# Fitting a Minibinder to a CheW-like Domain

The binder covers a largely hydrophobic patch of strands and short helices, rimmed by loops bearing charged residues. This surface belongs to a CheW-like domain-containing protein from the Solemya velum gill symbiont.

Target sequence: MSSKDPVRTLVLPLQGATAVLPQAGIAEIVSFSETEAIERPQGEIEILGLIDWHQFSVPVIALESVVGRPFGEPGAKAKVAICNALDNSQQHPAIGIVLESVPRVLVVEDGRRLPAAQEKSEFALSSRHQGDLVWIPDMEKIGHSVNQQLALD

Starting binder, with 71 residues and three helices: SDEAKRIMTLLFKHKAAVTALGLEAIPNKSDAVKNSIKTIKAYLKAIDAQDDPKEQLKLAQEVVKFIAENN

In silico complex, binder last:
Amino acid sequence: MSSKDPVRTLVLPLQGATAVLPQAGIAEIVSFSETEAIERPQGEIEILGLIDWHQFSVPVIALESVVGRPFGEPGAKAKVAICNALDNSQQHPAIGIVLESVPRVLVVEDGRRLPAAQEKSEFALSSRHQGDLVWIPDMEKIGHSVNQQLALD
Amino acid sequence: SDEAKRIMTLLFKHKAAVTALGLEAIPNKSDAVKNSIKTIKAYLKAIDAQDDPKEQLKLAQEVVKFIAENN
């Protein structure tokens, strides 16, 4: 692995879990209070509601649902990371991830910074950061699943 | 490890995909920009089709290098 191409990422604090995504794919952090609740459609991914963001209708998800962790109610300080789901052909090309608090920066200079972990998910790869379990979501796969769940309404 | 390669591939793929989408949003694109979009998308498709984690990561590293060299 060449160290010539570091990736700036954000460490996303969830309820009892942690996710890591490239910073370039996160357009904005907004308050969860902007989320309009919807009747939750059935599916593998827990969809909490929608945000009207810059002419997009952005589904807001609890990523905990795809990494085997429970999600309670969002706290008073909950945030939403507006993330690119990497496919502009979808009805909802941006996906919001609910966060417990403000994310922090992690620069990944090479793969040794994020060694593999053993835990499995269909929608994410497991890793470790400073000994703690973290998840790297597959945002394209997540986006396709969320869009399919909403279309079945 | 193979799983560590998959992690880095996913990060690089994500970064490259965001770059292609950003370029697509430019109005009245030059031929150079259009060709860059086509190149990045071809890499992304090749990464998705590759089953060998070592070769997959190699493709992911190549597209990030292409983006860096053509900024």
């Amino acid at each position: 692995m060449s160290s010539k191409d570091p990736v700036r990422t954000l460490v996303l604090p969830l309820q009892g879990a942690t996710a890591v995504l490239p910073q370039a794919g996160i357009a904005e952090i907004v308050s969860f209070s902007e989320t309009e609740a919807i009747e939750r459609p059935q599916g593998e991914i827990e969809i909490l509601g929608l945000i009207d963001w810059h002419q997009f209708s952005v589904p807001v998800i609890a990523l905990e649902s795809v990494v085997g962790r429970p999600f309670g109610e969002p706290g008073a300080k909950a945030k939403v990371a507006i993330c690119n789901a990497l496919d502009n052909s979808q009805q909802h090309p941006a996906i919001g991830i609910v966060l417990e608090s403000v994310p922090r920066v992690l620069v990944v200079e090479d793969g040794r910074r994020l060694p593999a972990a053993q835990e499995k998910s269909e929608f994410a790869l497991s890793s470790r950061h400073q000994g703690d379990l973290v998840w790297i979501p597959d945002m394209e796969k997540i986006g396709h699943s969320v869009n399919q769940q909403l279309a079945l309404d | 490890s193979d799983e560590a390669k998959r992690i880095m591939t996913l990060l690089f793929k994500h970064k490259a995909a965001v770059t292609a989408l950003g370029l697509e949003a430019i109005p009245n694109k030059s031929d150079a920009v259009k060709n860059s979009i086509k190149t990045i998308k071809a890499y992304l498709k090749a990464i998705d089709a590759q089953d060998d984690p070592k070769e997959q990561l190699k493709l992911a590293q190549e597209v990030v290098k292409f983006i860096a060299e053509n900024n």

Every structure and every effect on binding described here is computed rather than measured. Mutations are always in the binder, and each mutant is compared with its parent, the best design so far.

## 1. A4→R and I7→H

In helix 1, A4 grazes target A116, while I7 nestles among target L114, A116, L125, S127 and I136. What happens when both become polar?

Prediction: The mutant is predicted to bind far more weakly. No reliable complex emerges, perhaps because histidine suits this greasy site poorly, though arginine may share the blame.

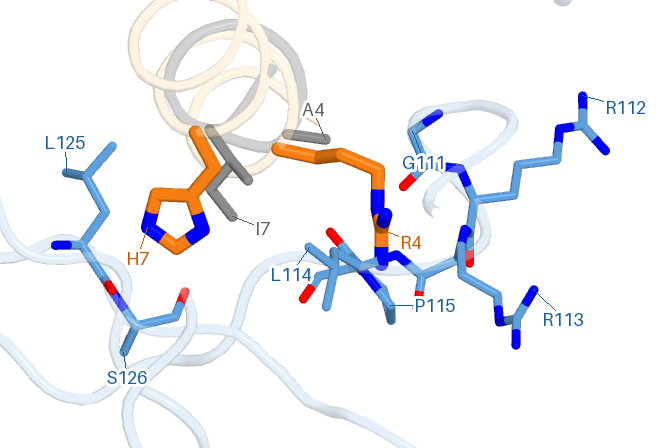
I7→H and A4→R overlaid on the parent's pose near target L114 and L125, with old side chains gray, new ones orange and target residues blue. Here and below, any dashes link polar atoms that lie close in one sampled model; the text follows the consensus of the predictions, so the two can differ.

## 2. K15→H

K15, in helix 1, only brushes target P6. How does histidine compare?

Prediction: The mutation is predicted to be beneficial, and this mutant becomes the parent. H15 rests against target V7 and P22, suggesting that a compact ring covers these nonpolar residues better than a flexible, charged lysine.

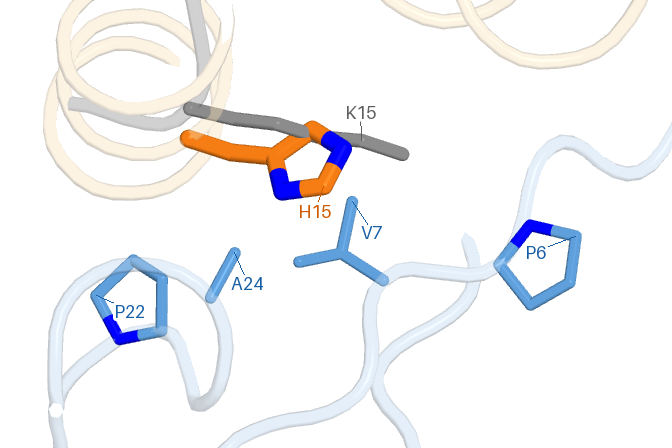
K15→H beside target P6, V7 and P22.

## 3. A4→L, R6→I and I7→F

A4 skims target L114 and A116, R6 skims target L125, and I7 lies against all three. What does more hydrophobic bulk do here?

Prediction: Predicted affinity decreases sharply, and the binder cannot be placed with confidence. Phenylalanine may crowd the site, but its effect is not isolated.

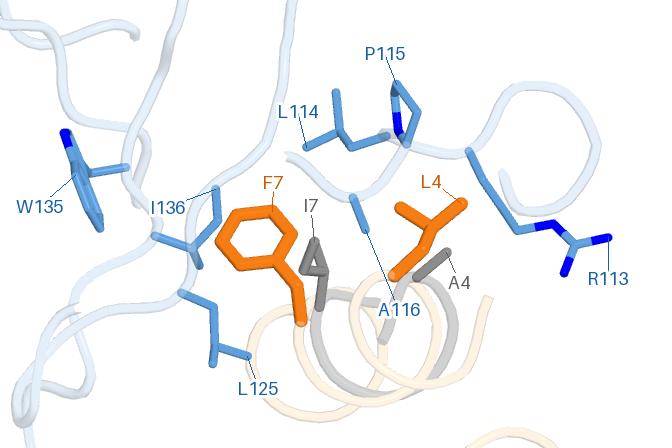
I7→F and A4→L overlaid on the parent's pose near target L114, A116 and L125.

## 4. R6→K, L10→H and V18→T

Along helix 1, R6 grazes target L125, L10 meets target L125, I136 and D138, and V18 covers target A24 and G25. Does added polarity matter?

Prediction: The combination is predicted to be neutral, so the parent stays. K6 and T18 keep the old contacts. H10 loses target I136 but hydrogen-bonds to the backbone of target P137, possibly an even trade.

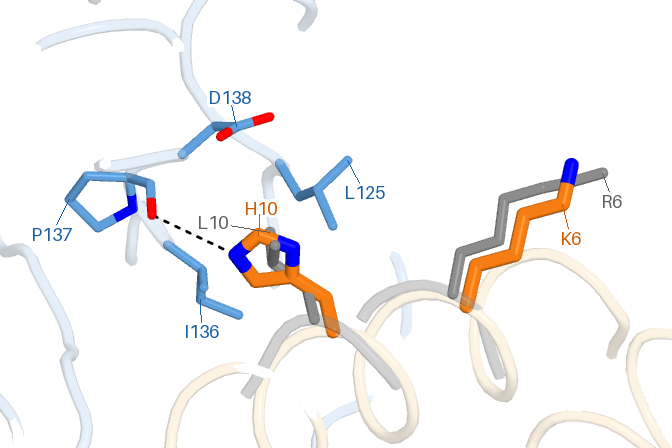
L10→H and R6→K near target L125, P137 and D138.

## 5. S1→G, L11→I and F12→E

The terminal S1 brushes target A116. In helix 1, L11 contacts target P22, V108 and I136, and F12 leans on target V7. What follows from replacing all three?

Prediction: The set is predicted to be strongly deleterious, with no dependable binding geometry. Isoleucine branches nearer the backbone than leucine, and glutamate puts charge against a valine; either could spoil the fit.

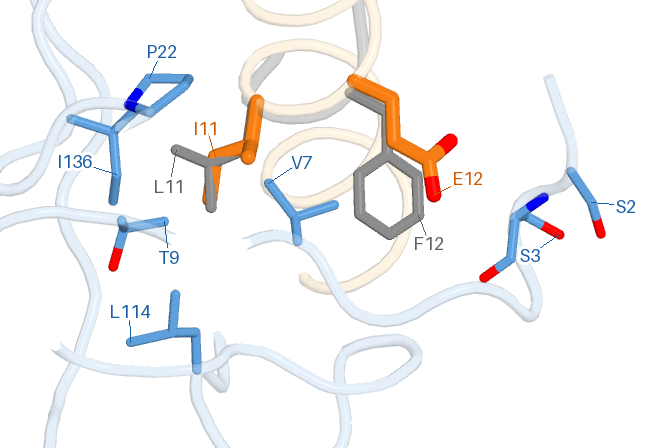
L11→I and F12→E near target V7, P22 and I136.

## 6. L11→Q and A17→V

L11 sits against target P22, V108 and I136, and A17, further along helix 1, touches target L86. How do glutamine and valine fare?

Prediction: This mutant is predicted to bind much more weakly and lacks a convincing pose. Burying a polar amide among hydrophobic residues is a plausible cause, although valine may contribute.

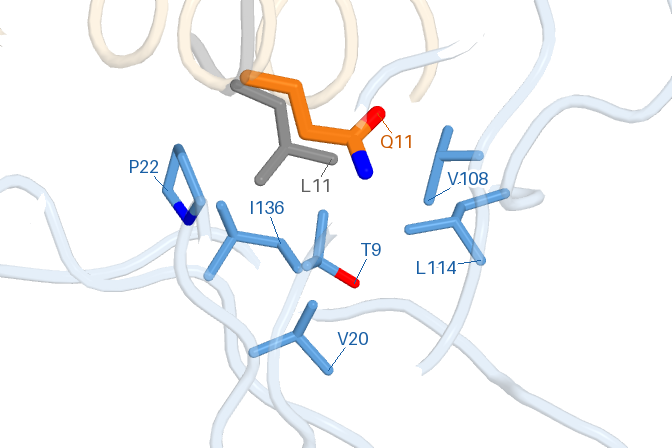
L11→Q overlaid on the parent's pose near target P22, V108 and I136.

## 7. A4→G, V18→T and K65→E

A4 lightly touches target L114 and A116, V18 meets target A24 and G25, and K65 in helix 3 lies against target D5. Which way does binding move?

Prediction: Predicted affinity decreases. T18 loses target A24, and E65 leaves target D5 and only grazes target K4. Since V18→T also appears in a neutral mutant, charge repulsion or a helix loosened by glycine seems likelier to be responsible.

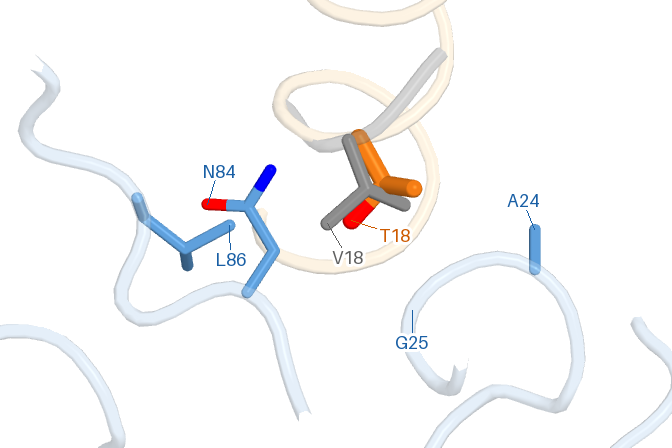
V18→T near target A24 and G25.

## 8. I7→V and G22→N

I7 contacts target L114, A116, L125, S127 and I136, whereas G22 in helix 1 has no lasting partner. What if one shrinks and the other grows?

Prediction: The mutant is predicted to bind more tightly and becomes the parent. Binder V7 retains only target A116 and L125, N22 brushes target A24, and L11 gains target T9. Valine may let the helix settle, or replacing glycine may steady it; the contacts do not decide.

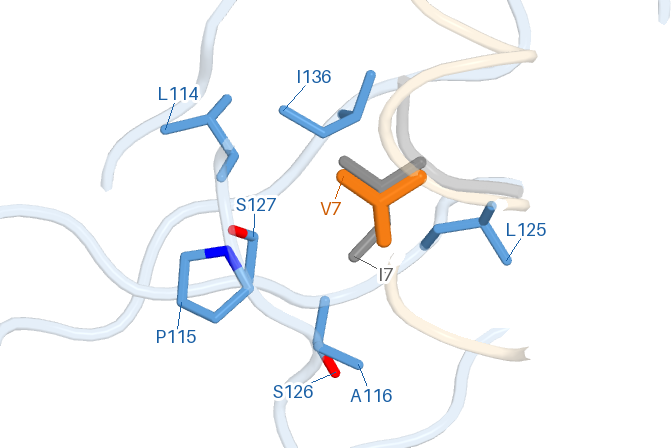
I7→V among target L114, A116, L125 and I136.

## 9. H14→L

H14, in helix 1, touches target L21, P22, L86 and M139. What does leucine make of these nonpolar neighbours?

Prediction: The mutation is predicted to be neutral and is not kept. L14 holds only target P22 and M139, so greater hydrophobicity may offset a narrower reach.

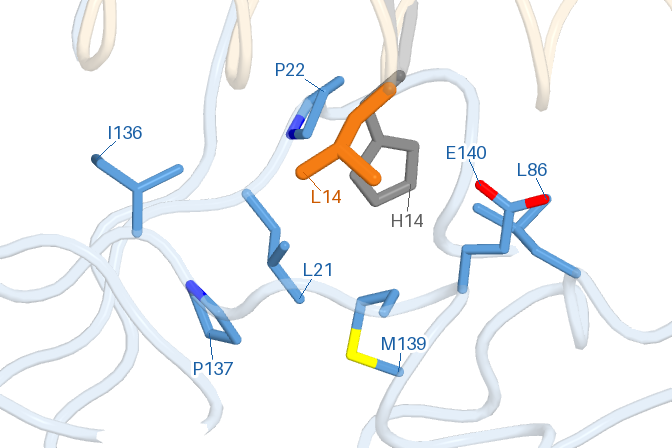
H14→L near target L21, P22, L86 and M139.

## 10. V7→Y

Binder V7 rests on target A116 and L125. How does a large ring with a hydroxyl behave here?

Prediction: Predicted affinity decreases greatly. Yet Y7 contacts target L114, P115, L125, S127 and I136, with hydrogen bonds to S127 and the L114 backbone. These gains do not explain the loss; accommodating the ring may strain the interface.

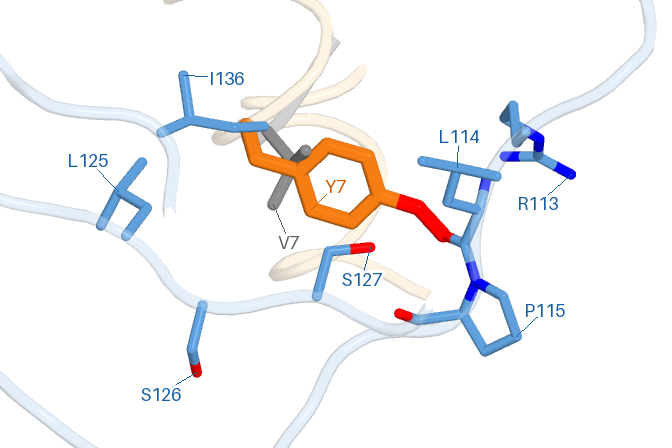
V7→Y near target L114, L125 and S127.

## 11. L10→I, L11→F and Q61→M

L10 meets target L125, I136 and D138, and L11 meets target T9, P22, V108 and I136. Q61, in helix 3, hydrogen-bonds to target D110. What does reshaping them bring?

Prediction: Together they are predicted to be highly deleterious. F11 spreads to further residues, including target V20 and L21, but I10 keeps only target L125 and M61 loses the hydrogen bond. Shape probably matters here as well as hydrophobicity.

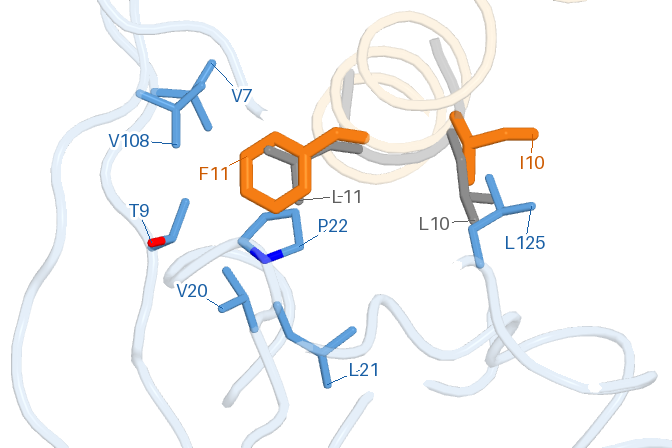
L11→F and L10→I near target P22, V108 and L125.

## 12. H14→L, V18→S and Q61→E

H14 contacts target L21, P22, L86 and M139, V18 covers target A24, G25, N84 and L86, and Q61 hydrogen-bonds to target D110. How do these mutations add up?

Prediction: Predicted affinity increases, and all three pass into the new parent. L14 touches target P22 and M139, S18 touches target A24, and E61 forms salt bridges with target K4 and R113. With H14→L neutral alone, charge pairing is an attractive explanation, though not an isolated one.

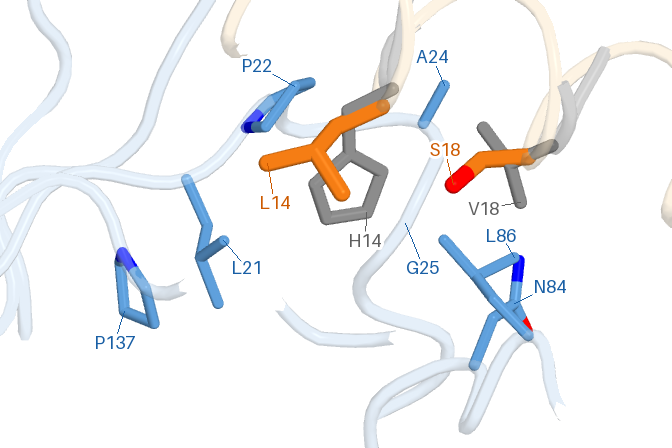
H14→L and V18→S near target P22, A24 and L86.

## 13. A17→M, D52→S and E61→D

A17 touches target L86, loop residue D52 has no regular target partner, and E61 pairs with target K4 and R113. Does side-chain length count?

Prediction: The mutant is predicted to bind about as tightly, and the parent stands. The shorter D61 bridges only to target R113, while M17 adds target E140, perhaps compensating.

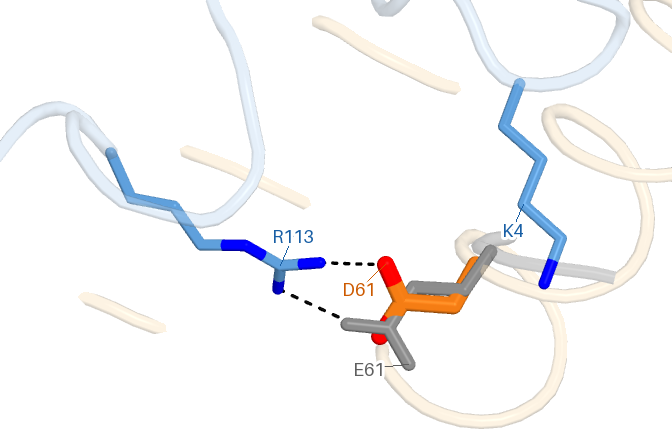
E61→D beside target K4 and R113.

## 14. E3→Y and L14→R

E3, early in helix 1, skims target A116 and K120, and L14 lies on target P22 and M139. What comes of removing one charge and adding another?

Prediction: The pair is predicted to be severely deleterious, leaving no trustworthy model of the complex. The likelier culprit is arginine, whose charge would be costly to bury in that nonpolar site.

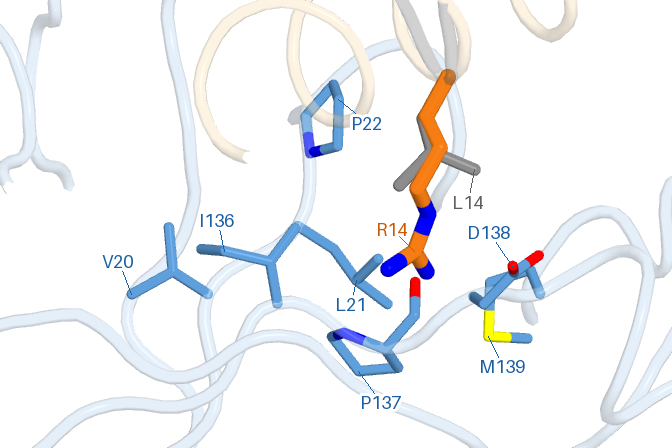
L14→R overlaid on the parent's pose near target P22 and M139.

## 15. L57→Y and E61→T

In helix 3, L57 grazes target R113, and E61 bridges target K4 and R113. How do two hydroxyl-bearing residues compare?

Prediction: Predicted affinity is essentially unchanged, and the parent remains. T61 makes no lasting contact, but Y57 hydrogen-bonds to target R113, which may make up for the salt bridges.

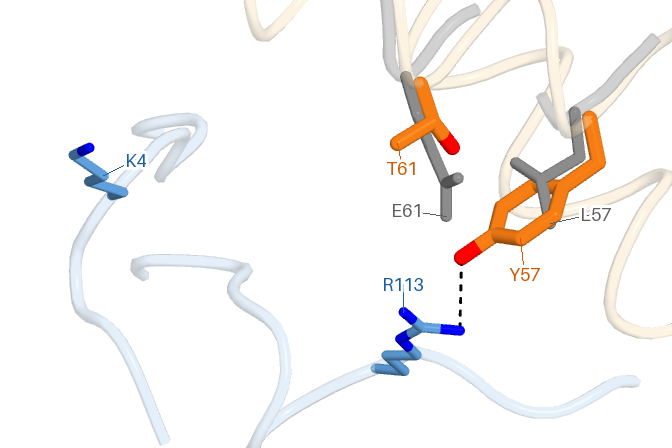
E61→T and L57→Y beside target K4 and R113.

## 16. V7→Y, L21→V and L57→K

Binder V7 meets target A116 and L125, binder L21 in helix 1 meets target N84 and L86, and L57 brushes target R113. How does tyrosine fare in this company?

Prediction: The mutant is predicted to bind far more weakly. Y7 again spreads widely, V21 loses target L86, K57 grazes target D110, and E61 loses its bridge to target R113. Given mutant 10, tyrosine could account for much of the drop.

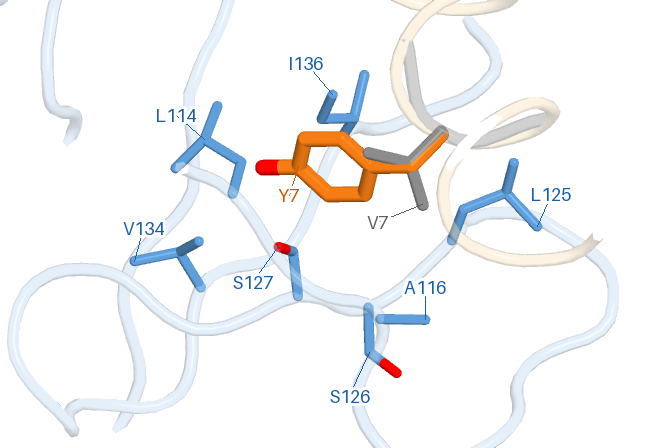
V7→Y near target L114, L125, S126 and I136.

## 17. E3→A, S18→G and T39→V

E3 skims target A116 and K120, S18 touches target A24, and T39 in helix 2 has no consistent target contact. What happens without their polar groups?

Prediction: The changes are predicted to be neutral and are not kept. A3 and G18 make only glancing contacts, suggesting that these side chains contribute little.

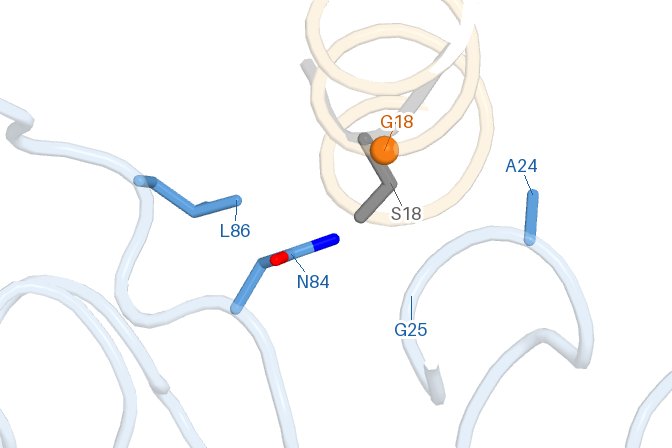
S18→G near target A24, G25, N84 and L86.

## What the target wants

The best design is mutant 12, which carries I7→V, H14→L, K15→H, V18→S, G22→N and Q61→E. Its interface is modelled with confidence, and it is predicted to bind far more tightly than the start.

Final sequence: SDEAKRVMTLLFKLHAASTALNLEAIPNKSDAVKNSIKTIKAYLKAIDAQDDPKEQLKLAEEVVKFIAENN

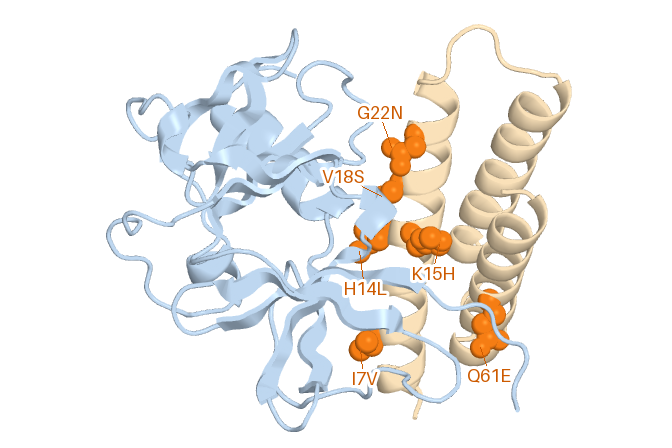
The final complex, with the target pale blue, the binder pale orange and side chains that differ from the start as orange spheres.

The predictions favor a closely fitted, mostly nonpolar face on helix 1: valine at 7 and leucine at 10 against target L125, leucines at 11 and 14 around target P22, and phenylalanine at 12 and histidine at 15 over target V7. Histidine also appears acceptable at 10 and 14, and position 18 tolerates small residues.

At the rim, they favor polar partners: N22 hydrogen-bonding to the backbone of target A24, and a helix 3 residue engaging target R113, such as an acid at 61 or tyrosine at 57. They argue against tyrosine at 7 and, less certainly because those mutations come in groups, against other rings at 7, replacing L11, or placing glutamate at 12 or arginine at 14.